Shaping a nanobody against acylphosphatase

The target was acylphosphatase, a small enzyme that hydrolyses acyl phosphates. The site lay where the start of a helix meets nearby loops and a strand.

Target sequence: MPQRIHVMVEGKVQGVFFRDTTRRKALELGICGWVRNVPTGEVEAYLEGSESAIDAMLAWLWEGPPHASVEDVRVISKEQGESEYASFDVVY

Starting nanobody: EVQLVESGGGLVQAGESLRLSCAASGSISSILFMGWYRQPPGKQREGVAAIDSDGDIDYAESVKGRFAISKANAKNTVYLQMNSLRPEDTAVYYCKVAVRNSDYWGQGTQVTVSS

In silico complex, binder last:
């Protein structure tokens, strides 16, 4: 059952390779979508994948890369439906 | 296919500087990041500095203030200026280019910093 989830990652999460590490993990899990730095200091991501892949990705986001300090992973929206993206990209 | 050409490594004394460069060519129409990783002796490869297509930069905490990454977009080339080098910076440094669904790595260049 494919899911589409929109999240905001809060904490010390920029300048620590969060975006590149998120991309690599998403590719490993077969997740499509995007990730970006938000000007206010958060990392924003849109994730599309199976329910199990999304669950694994969310658990990973709470850890983050080394030297990140994740304070919250906030789910903005969650939908079910076919994937809108064919890859996982860093956007701006 | 992406081809990477690295240069700039070597042996230096603590406190000195080196500059690494890496030029990317080939199928490079959607580069997401270009940057540098390093593998210290007996340790896992770690990120050093990366710059994305919009100019946003990531640094490892251990190199902030000492290393500077920059790019020349017209040449698809990334540079790493390494100042105030320390013995713990000794590692093989790898250029990385991340494109859609793939990472490409250079051959690696040895940087050795003696005390």
């Amino acid at each position: 059952m494919p899911q589409r989830i929109h999240v905001m990652v809060e904490g010390k999460v920029q300048g620590v390779f969060f975006r590149d590490t998120t991309r690599r993990k998403a590719l490993e899990l077969g997740i499509c979508g995007w990730v970006r730095n938000v000007p206010t200091g958060e990392v924003e991501a849109y994730l599309e994948g199976s329910e199990s892949a999304i669950d694994a990705m969310l658990a990973w986001l709470w850890e983050g890369p080394p030297h990140a300090s994740v304070e919250d992973v906030r789910v903005i929206s969650k939908e079910q439906g076919e994937s809108e993206y064919a890859s996982f990209d860093v956007v701006y | 296919e992406v081809q990477l050409v690295e240069s700039g490594g070597g042996l230096v004394q603590a406190g000195e500087s080196l500059r690494l460069s890496c030029a990317a060519s080939g199928s490079i129409s959607s580069i997401l990041f270009m940057g540098w990783y390093r593998q210290p002796p007996g340790k896992q490869r770690e990120g050093v500095a990366a710059i994305d297509s919009d100019g946003d930069i990531d640094y490892a905490e251990s190199v902030k203030g000492r290393f500077a990454i920059s790019k020349a977009n017209a040449k698809n080339t990334v540079y790493l200026q390494m100042n105030s080098l320390r013995p713990e910076d000794t590692a093989v440094y790898y250029c990385k280019v991340a494109v859609r669904n793939s990472d490409y790595w250079g051959q690696g260049t040895q940087v050795t910093v003696s005390s």

Nothing was measured at the bench: every structure and outcome here is a computer prediction. Residues are numbered sequentially along each chain, not by an antibody scheme.

On the target, the site included loop residues Gly15 to Phe17, helix residues Arg19 and Asp20, Asn37 on the strand and Tyr92 at the chain's end. In the starting nanobody, Asp52, Asp56 and Asp58 of CDR2 formed salt bridges to the target's Arg19, while framework Tyr37 hydrogen-bonded to its Asp20. A script chose the mutations, and each mutant was built on and compared with the incumbent, the best design so far.

The mutant F33L/V99P/N101I was predicted to bind more weakly than the start. Phe33 in CDR1 had rested against the target's Arg19, Asp20 and Val90, whereas Val99 and Asn101 in CDR3 only grazed the surface. The mutant could not be placed with confidence. A smaller side chain at 33 may have left a gap, or proline may have bent CDR3.

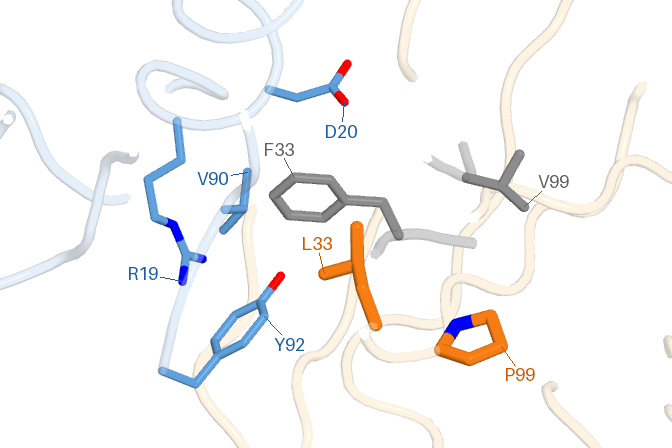
F33L and V99P near the target's Arg19, Asp20, Val90 and Tyr92, with old side chains gray, new ones orange and target residues blue. The close-ups each come from a single predicted structure, whose polar contacts are dashed; the text follows the consensus of the predictions, so the two can differ.

Y59H/R100N also weakened predicted binding. Arg100 in CDR3 had hydrogen-bonded to the target's Ser87, and Tyr59 in CDR2 had brushed its Gly15 and Phe17. The shorter asparagine might not reach the serine, but without a reliable model of the complex that remained a guess.

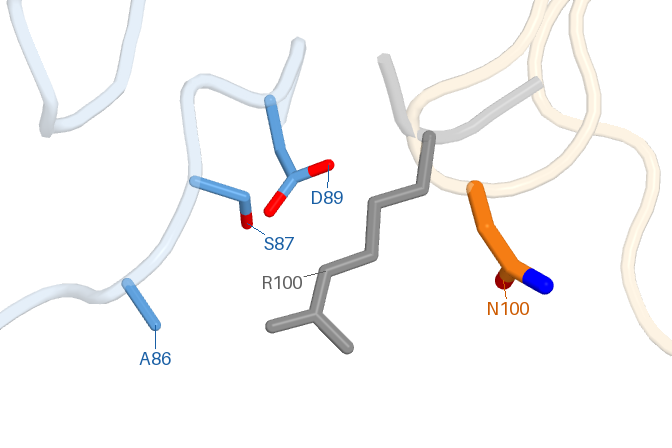
R100N near the target's Ala86, Ser87 and Asp89.

With D52K/D54T/D58I, all in CDR2, binding was predicted to be weaker, and no trustworthy pose emerged. Asp52 and Asp58 had both paired with the target's Arg19, and Asp54 had leaned on its Tyr92. Giving the arginine a positive lysine and a greasy isoleucine in place of acids probably left its charge poorly satisfied.

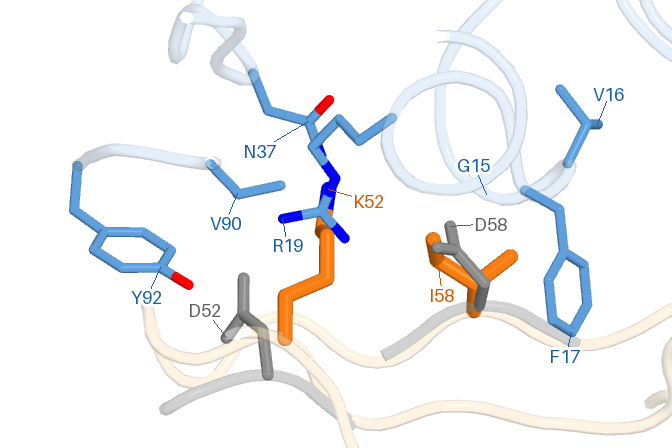
D58I and D52K near the target's Phe17, Arg19 and Tyr92, with the mutant laid onto the earlier pose.

L32H/D58L was likewise expected to bind more weakly, with its placement uncertain. Leu32 in CDR1 had made only glancing contacts. Asp58, besides its salt bridge, had hydrogen-bonded to the backbone of the target's Gly15. Leucine is similar in shape, but its side chain can do neither job.

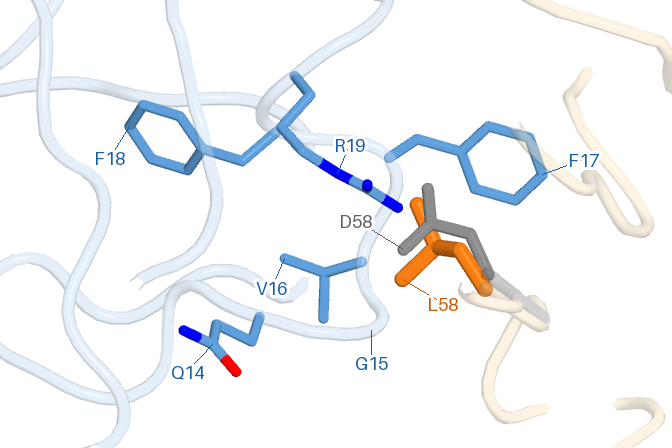
D58L beside the target's Gly15, Phe17 and Arg19, with the mutant laid onto the earlier pose.

F33R/D103E was predicted to bind far more tightly and became the incumbent. Where phenylalanine had simply packed, Arg33 formed a salt bridge with the target's Asp20 and lay against its Tyr92, despite the like charge of its Arg19 nearby. In CDR3, Glu103 gave up the aspartate's bridge to the target's Arg23.

The interface shifted too. The binder's Leu32 settled on the target's Tyr92 and its Tyr37 on Phe17, while Ser53 lost its hydrogen bond to Tyr92, Asp54 left that ring and Asp56 let go of Arg19. The new charge pair was a plausible source of the gain, though neither mutation was tested alone.

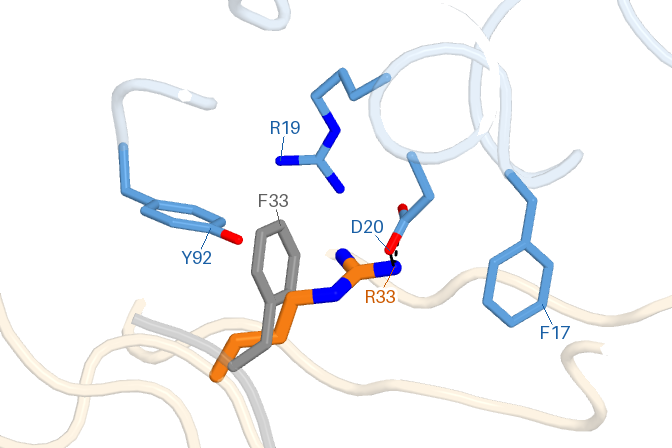
F33R among the target's Phe17, Arg19, Asp20 and Tyr92, with the old binder laid onto the new pose.

For L32V/R33W/D56N, the prediction was much weaker binding and no dependable pose. Tryptophan could not replace Arg33's salt bridge to the target's Asp20, and valine shortened a side chain lying on its Tyr92. Asparagine also removed the charge from Asp56, which then only skimmed the target's Asn37.

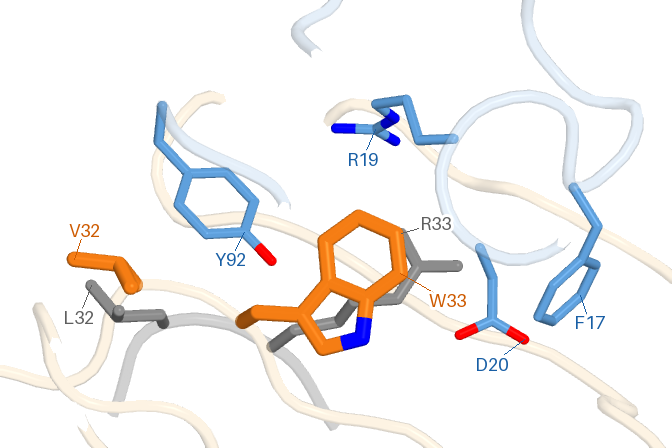
R33W and L32V near the target's Phe17, Arg19, Asp20 and Tyr92.

D54N/I57L/A98D tightened predicted binding and took over as incumbent. Asn54 in CDR2 and Asp98 in CDR3 each brushed the target's Tyr92, where their predecessors had no steady contact. Leu57 grazed the target's Gly15 just as isoleucine had, and the binder's Asp58 lost its hydrogen bond to that glycine. These contacts did not explain the gain.

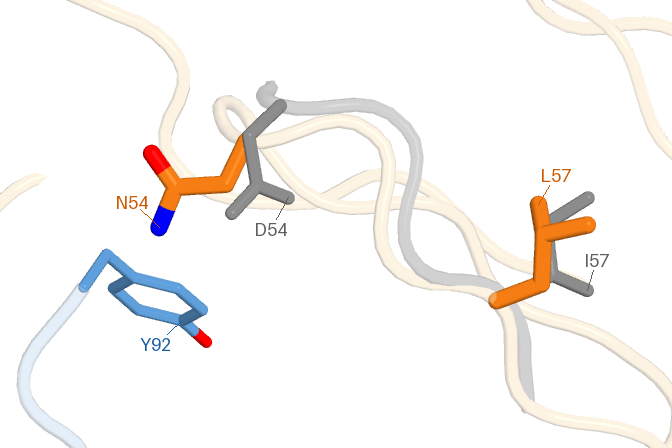
I57L and D54N, shown with the target's Tyr92.

R33P/L57P/D58L was computed to bind far more weakly and could not be docked convincingly. In the incumbent, Asp58 paired with the target's Arg19 and hydrogen-bonded to the backbone of its Val16 and Phe17. Leucine removed that chemistry, proline at 33 removed the partner of the target's Asp20, and either proline could have distorted the binder's backbone.

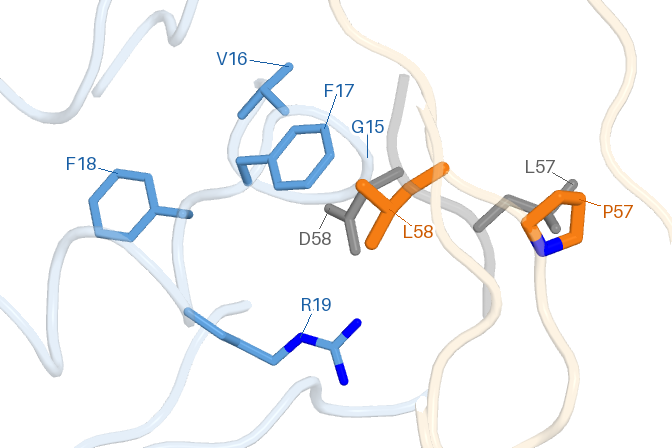
D58L and L57P near the target's Gly15 to Arg19, with the mutant laid onto the earlier pose.

Predicted binding became much weaker with D56S/D98L. The incumbent's Asp56 hydrogen-bonded to the target's Asn37, whereas the shorter serine held no steady contact. Leu98 did pack against the target's Tyr92, and the binder's Asp58 regained its bond to Gly15. Those additions apparently could not offset losing the bond to Asn37, the negative charges, or both.

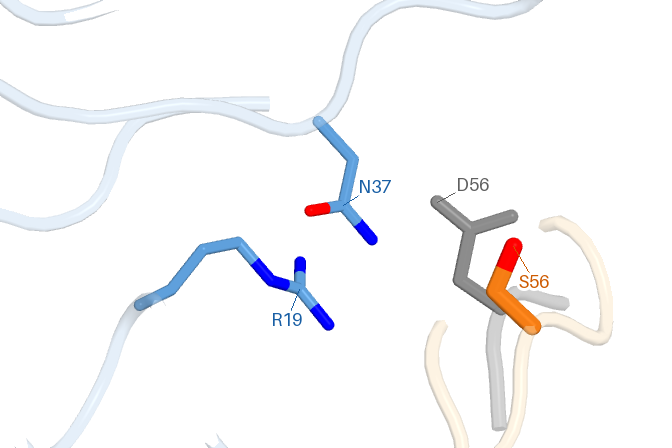
D56S near the target's Arg19 and Asn37.

D52A/S53E/L57P, too, was predicted to bind far more weakly, leaving its pose unresolved. Asp52 had bridged to the target's Arg19 while lying against its Tyr92, and alanine has neither the charge nor the reach. A glutamate next door, where Ser53 had grazed the tyrosine, did not rescue the mutant, although the proline may have done its own damage.

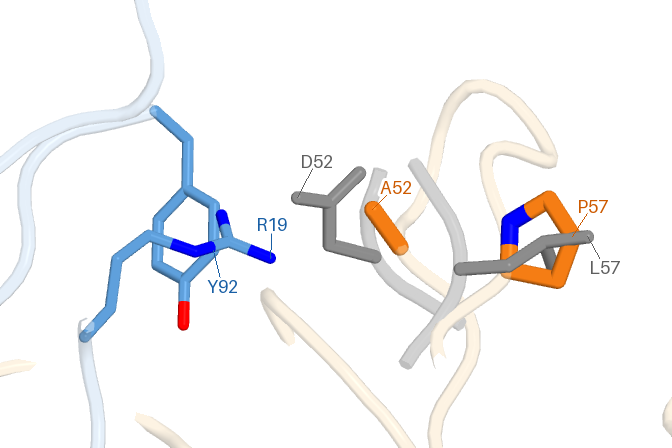
D52A and L57P with the target's Arg19 and Tyr92, the mutant laid onto the earlier pose.

L32Y/A50I/L57I gave much weaker predicted binding and no credible placement. Leu32 had packed against the target's Tyr92, and Ala50 in CDR2 against its Phe17. Enlarging both could have crowded the interface. Isoleucine at 57 was a less likely cause, since earlier incumbents had carried it.

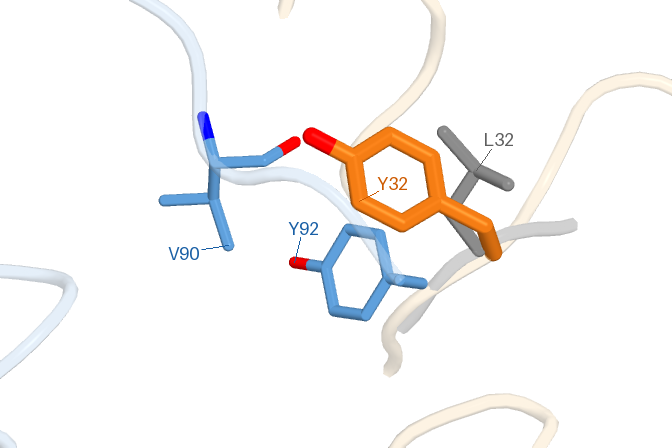
L32Y near the target's Val90 and Tyr92, with the mutant laid onto the earlier pose.

The mutant D52H/D56E/D98E was expected to bind far more weakly. His52 still touched the target's Tyr92 but made no salt bridge with its Arg19. Glu56 kept its charge yet lost the hydrogen bond to the target's Asn37, suggesting that length mattered. The binder's Glu98 and Lys96 gained bridges to the target's Arg23 and Asp20, respectively, but each also sat near a like charge, and its Leu32 and Arg33 slipped off Tyr92.

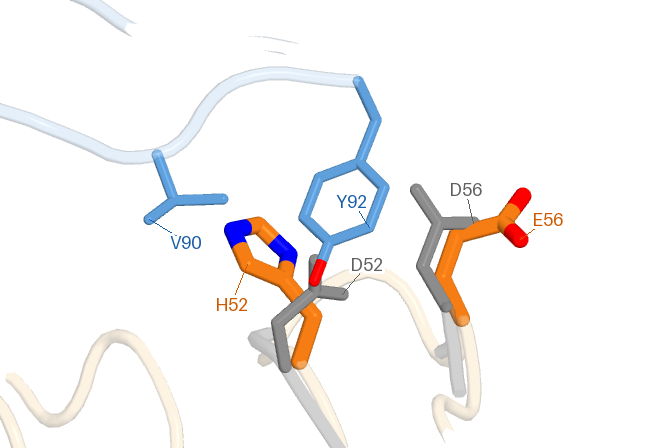
D52H and D56E near the target's Val90 and Tyr92, with the old binder laid onto the new pose.

L32D/S53I/V99T was predicted to bind more tightly, making it the new incumbent. Ile53 packed against the target's Tyr92, which serine had only grazed, and Asp32 kept leucine's contact with the same residue. Position 99 stayed clear of the target. A hydrophobic side chain suits an aromatic ring, so Ile53 offered the simplest explanation, though the three mutations were never separated.

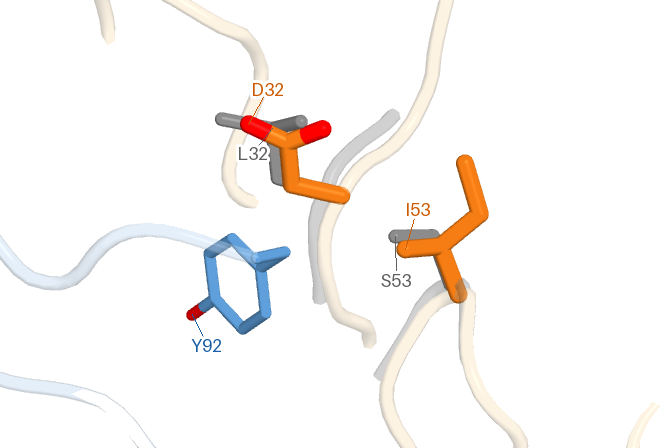
L32D and S53I beside the target's Tyr92.

Far weaker binding was predicted for R33T/I53F/L57W, whose position on the target was uncertain. Short, neutral threonine could not reproduce Arg33's bridge to the target's Asp20. Aromatic rings also replaced Ile53, which lay against the target's Tyr92, and Leu57, near its Gly15, and may have been too bulky.

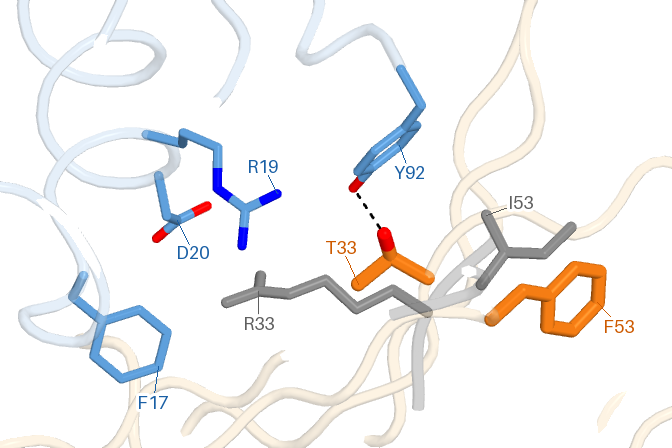
R33T and I53F near the target's Phe17, Arg19, Asp20 and Tyr92.

D32N/N54S/D56S was modelled as binding much more weakly. Asn32 preserved the packing against the target's Tyr92, while Ser54 lost a faint contact with it. Ser56 merely skimmed the target's Arg19 and Asn37, without the aspartate's hydrogen bond. That loss had now accompanied serine in two different backgrounds, pointing to position 56, although both mutants also shed another negative charge.

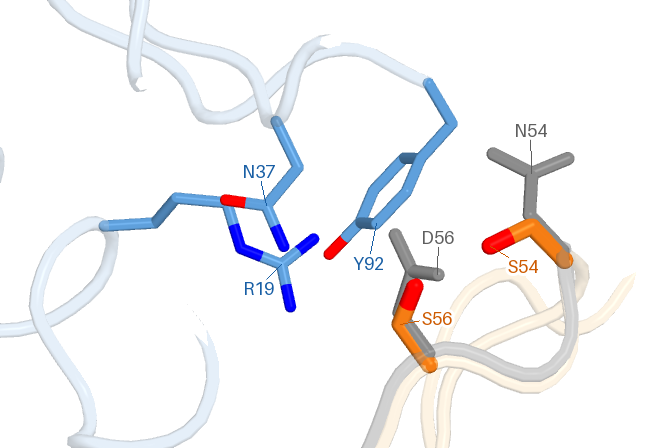
D56S and N54S near the target's Arg19, Asn37 and Tyr92.

With D32Y/D56Q/D58Q, predicted binding was far weaker and no convincing pose remained. Glutamine can hydrogen-bond, but it is neutral and longer than aspartate. It probably fitted poorly where Asp56 had met the target's Asn37 and where Asp58 had met its loop backbone and Arg19. Tyrosine at 32 again put extra bulk beside the target's Tyr92.

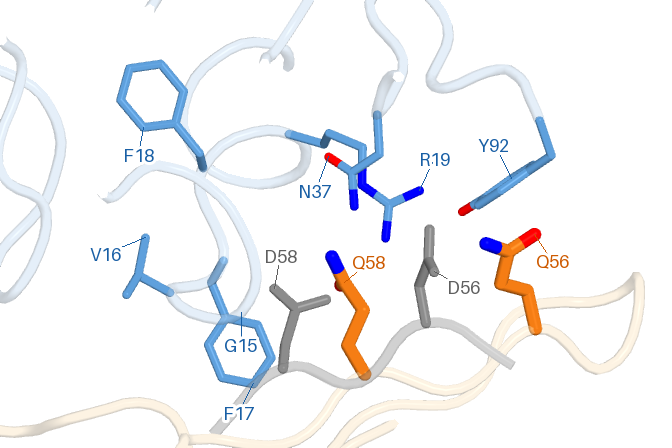
D58Q and D56Q near the target's Val16, Phe17, Arg19 and Asn37.

R33K/D58S was predicted to bind far more weakly, again without a secure placement. Lysine kept the positive charge but lacked arginine's flat guanidinium group, which may have helped it engage the target's Asp20 and Tyr92 together. Serine could not form Asp58's salt bridge to the target's Arg19, however, so lysine was not necessarily responsible.

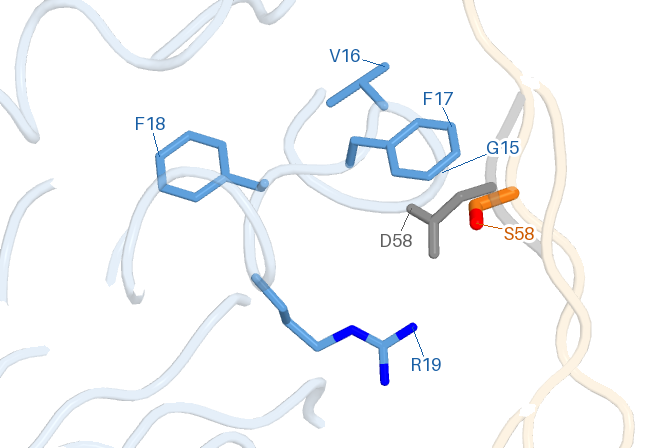
D58S beside the target's Gly15 to Arg19, with the mutant laid onto the earlier pose.

The best design overall was therefore the incumbent that came from L32D/S53I/V99T. It carried L32D/F33R/S53I/D54N/I57L/A98D/V99T/D103E, had a confidently modelled interface and was predicted to bind far more tightly than the start.

Final nanobody: EVQLVESGGGLVQAGESLRLSCAASGSISSIDRMGWYRQPPGKQREGVAAIDINGDLDYAESVKGRFAISKANAKNTVYLQMNSLRPEDTAVYYCKVDTRNSEYWGQGTQVTVSS

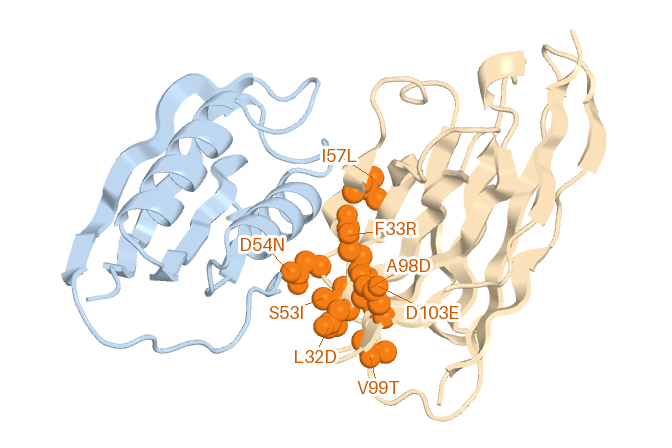
The final complex, with the target pale blue, the binder pale orange and side chains that differ from the start as orange spheres.

What did this target want? The predictions favored short acidic side chains in CDR2: Asp52 and Asp58 for the target's Arg19, Asp58 also for the backbone of its Val16 and Phe17, and Asp56 for its Asn37. Opposite the target's Asp20, they favored the long, positive Arg33, supported by a hydrogen bond from the binder's Tyr37.

Around these charges, they favored modestly sized packing residues, with Asp32 and Ile53 against the target's Tyr92 and a small Ala50 joining the binder's Tyr37 on Phe17. The binder's Tyr59 backbone bonded to the target's Gly15, and its Glu61 rested on His67, while CDR3 contributed little direct contact.

The predictions argued against replacing the aspartates at 52, 56 and 58 or the arginine at 33, even with close relatives. They also disfavored prolines in the binding loops and extra bulk at 32, 50 or 57. Since mutations always came in groups, these preferences were inferences, best supported at positions 33, 52, 56 and 58, where the pattern recurred.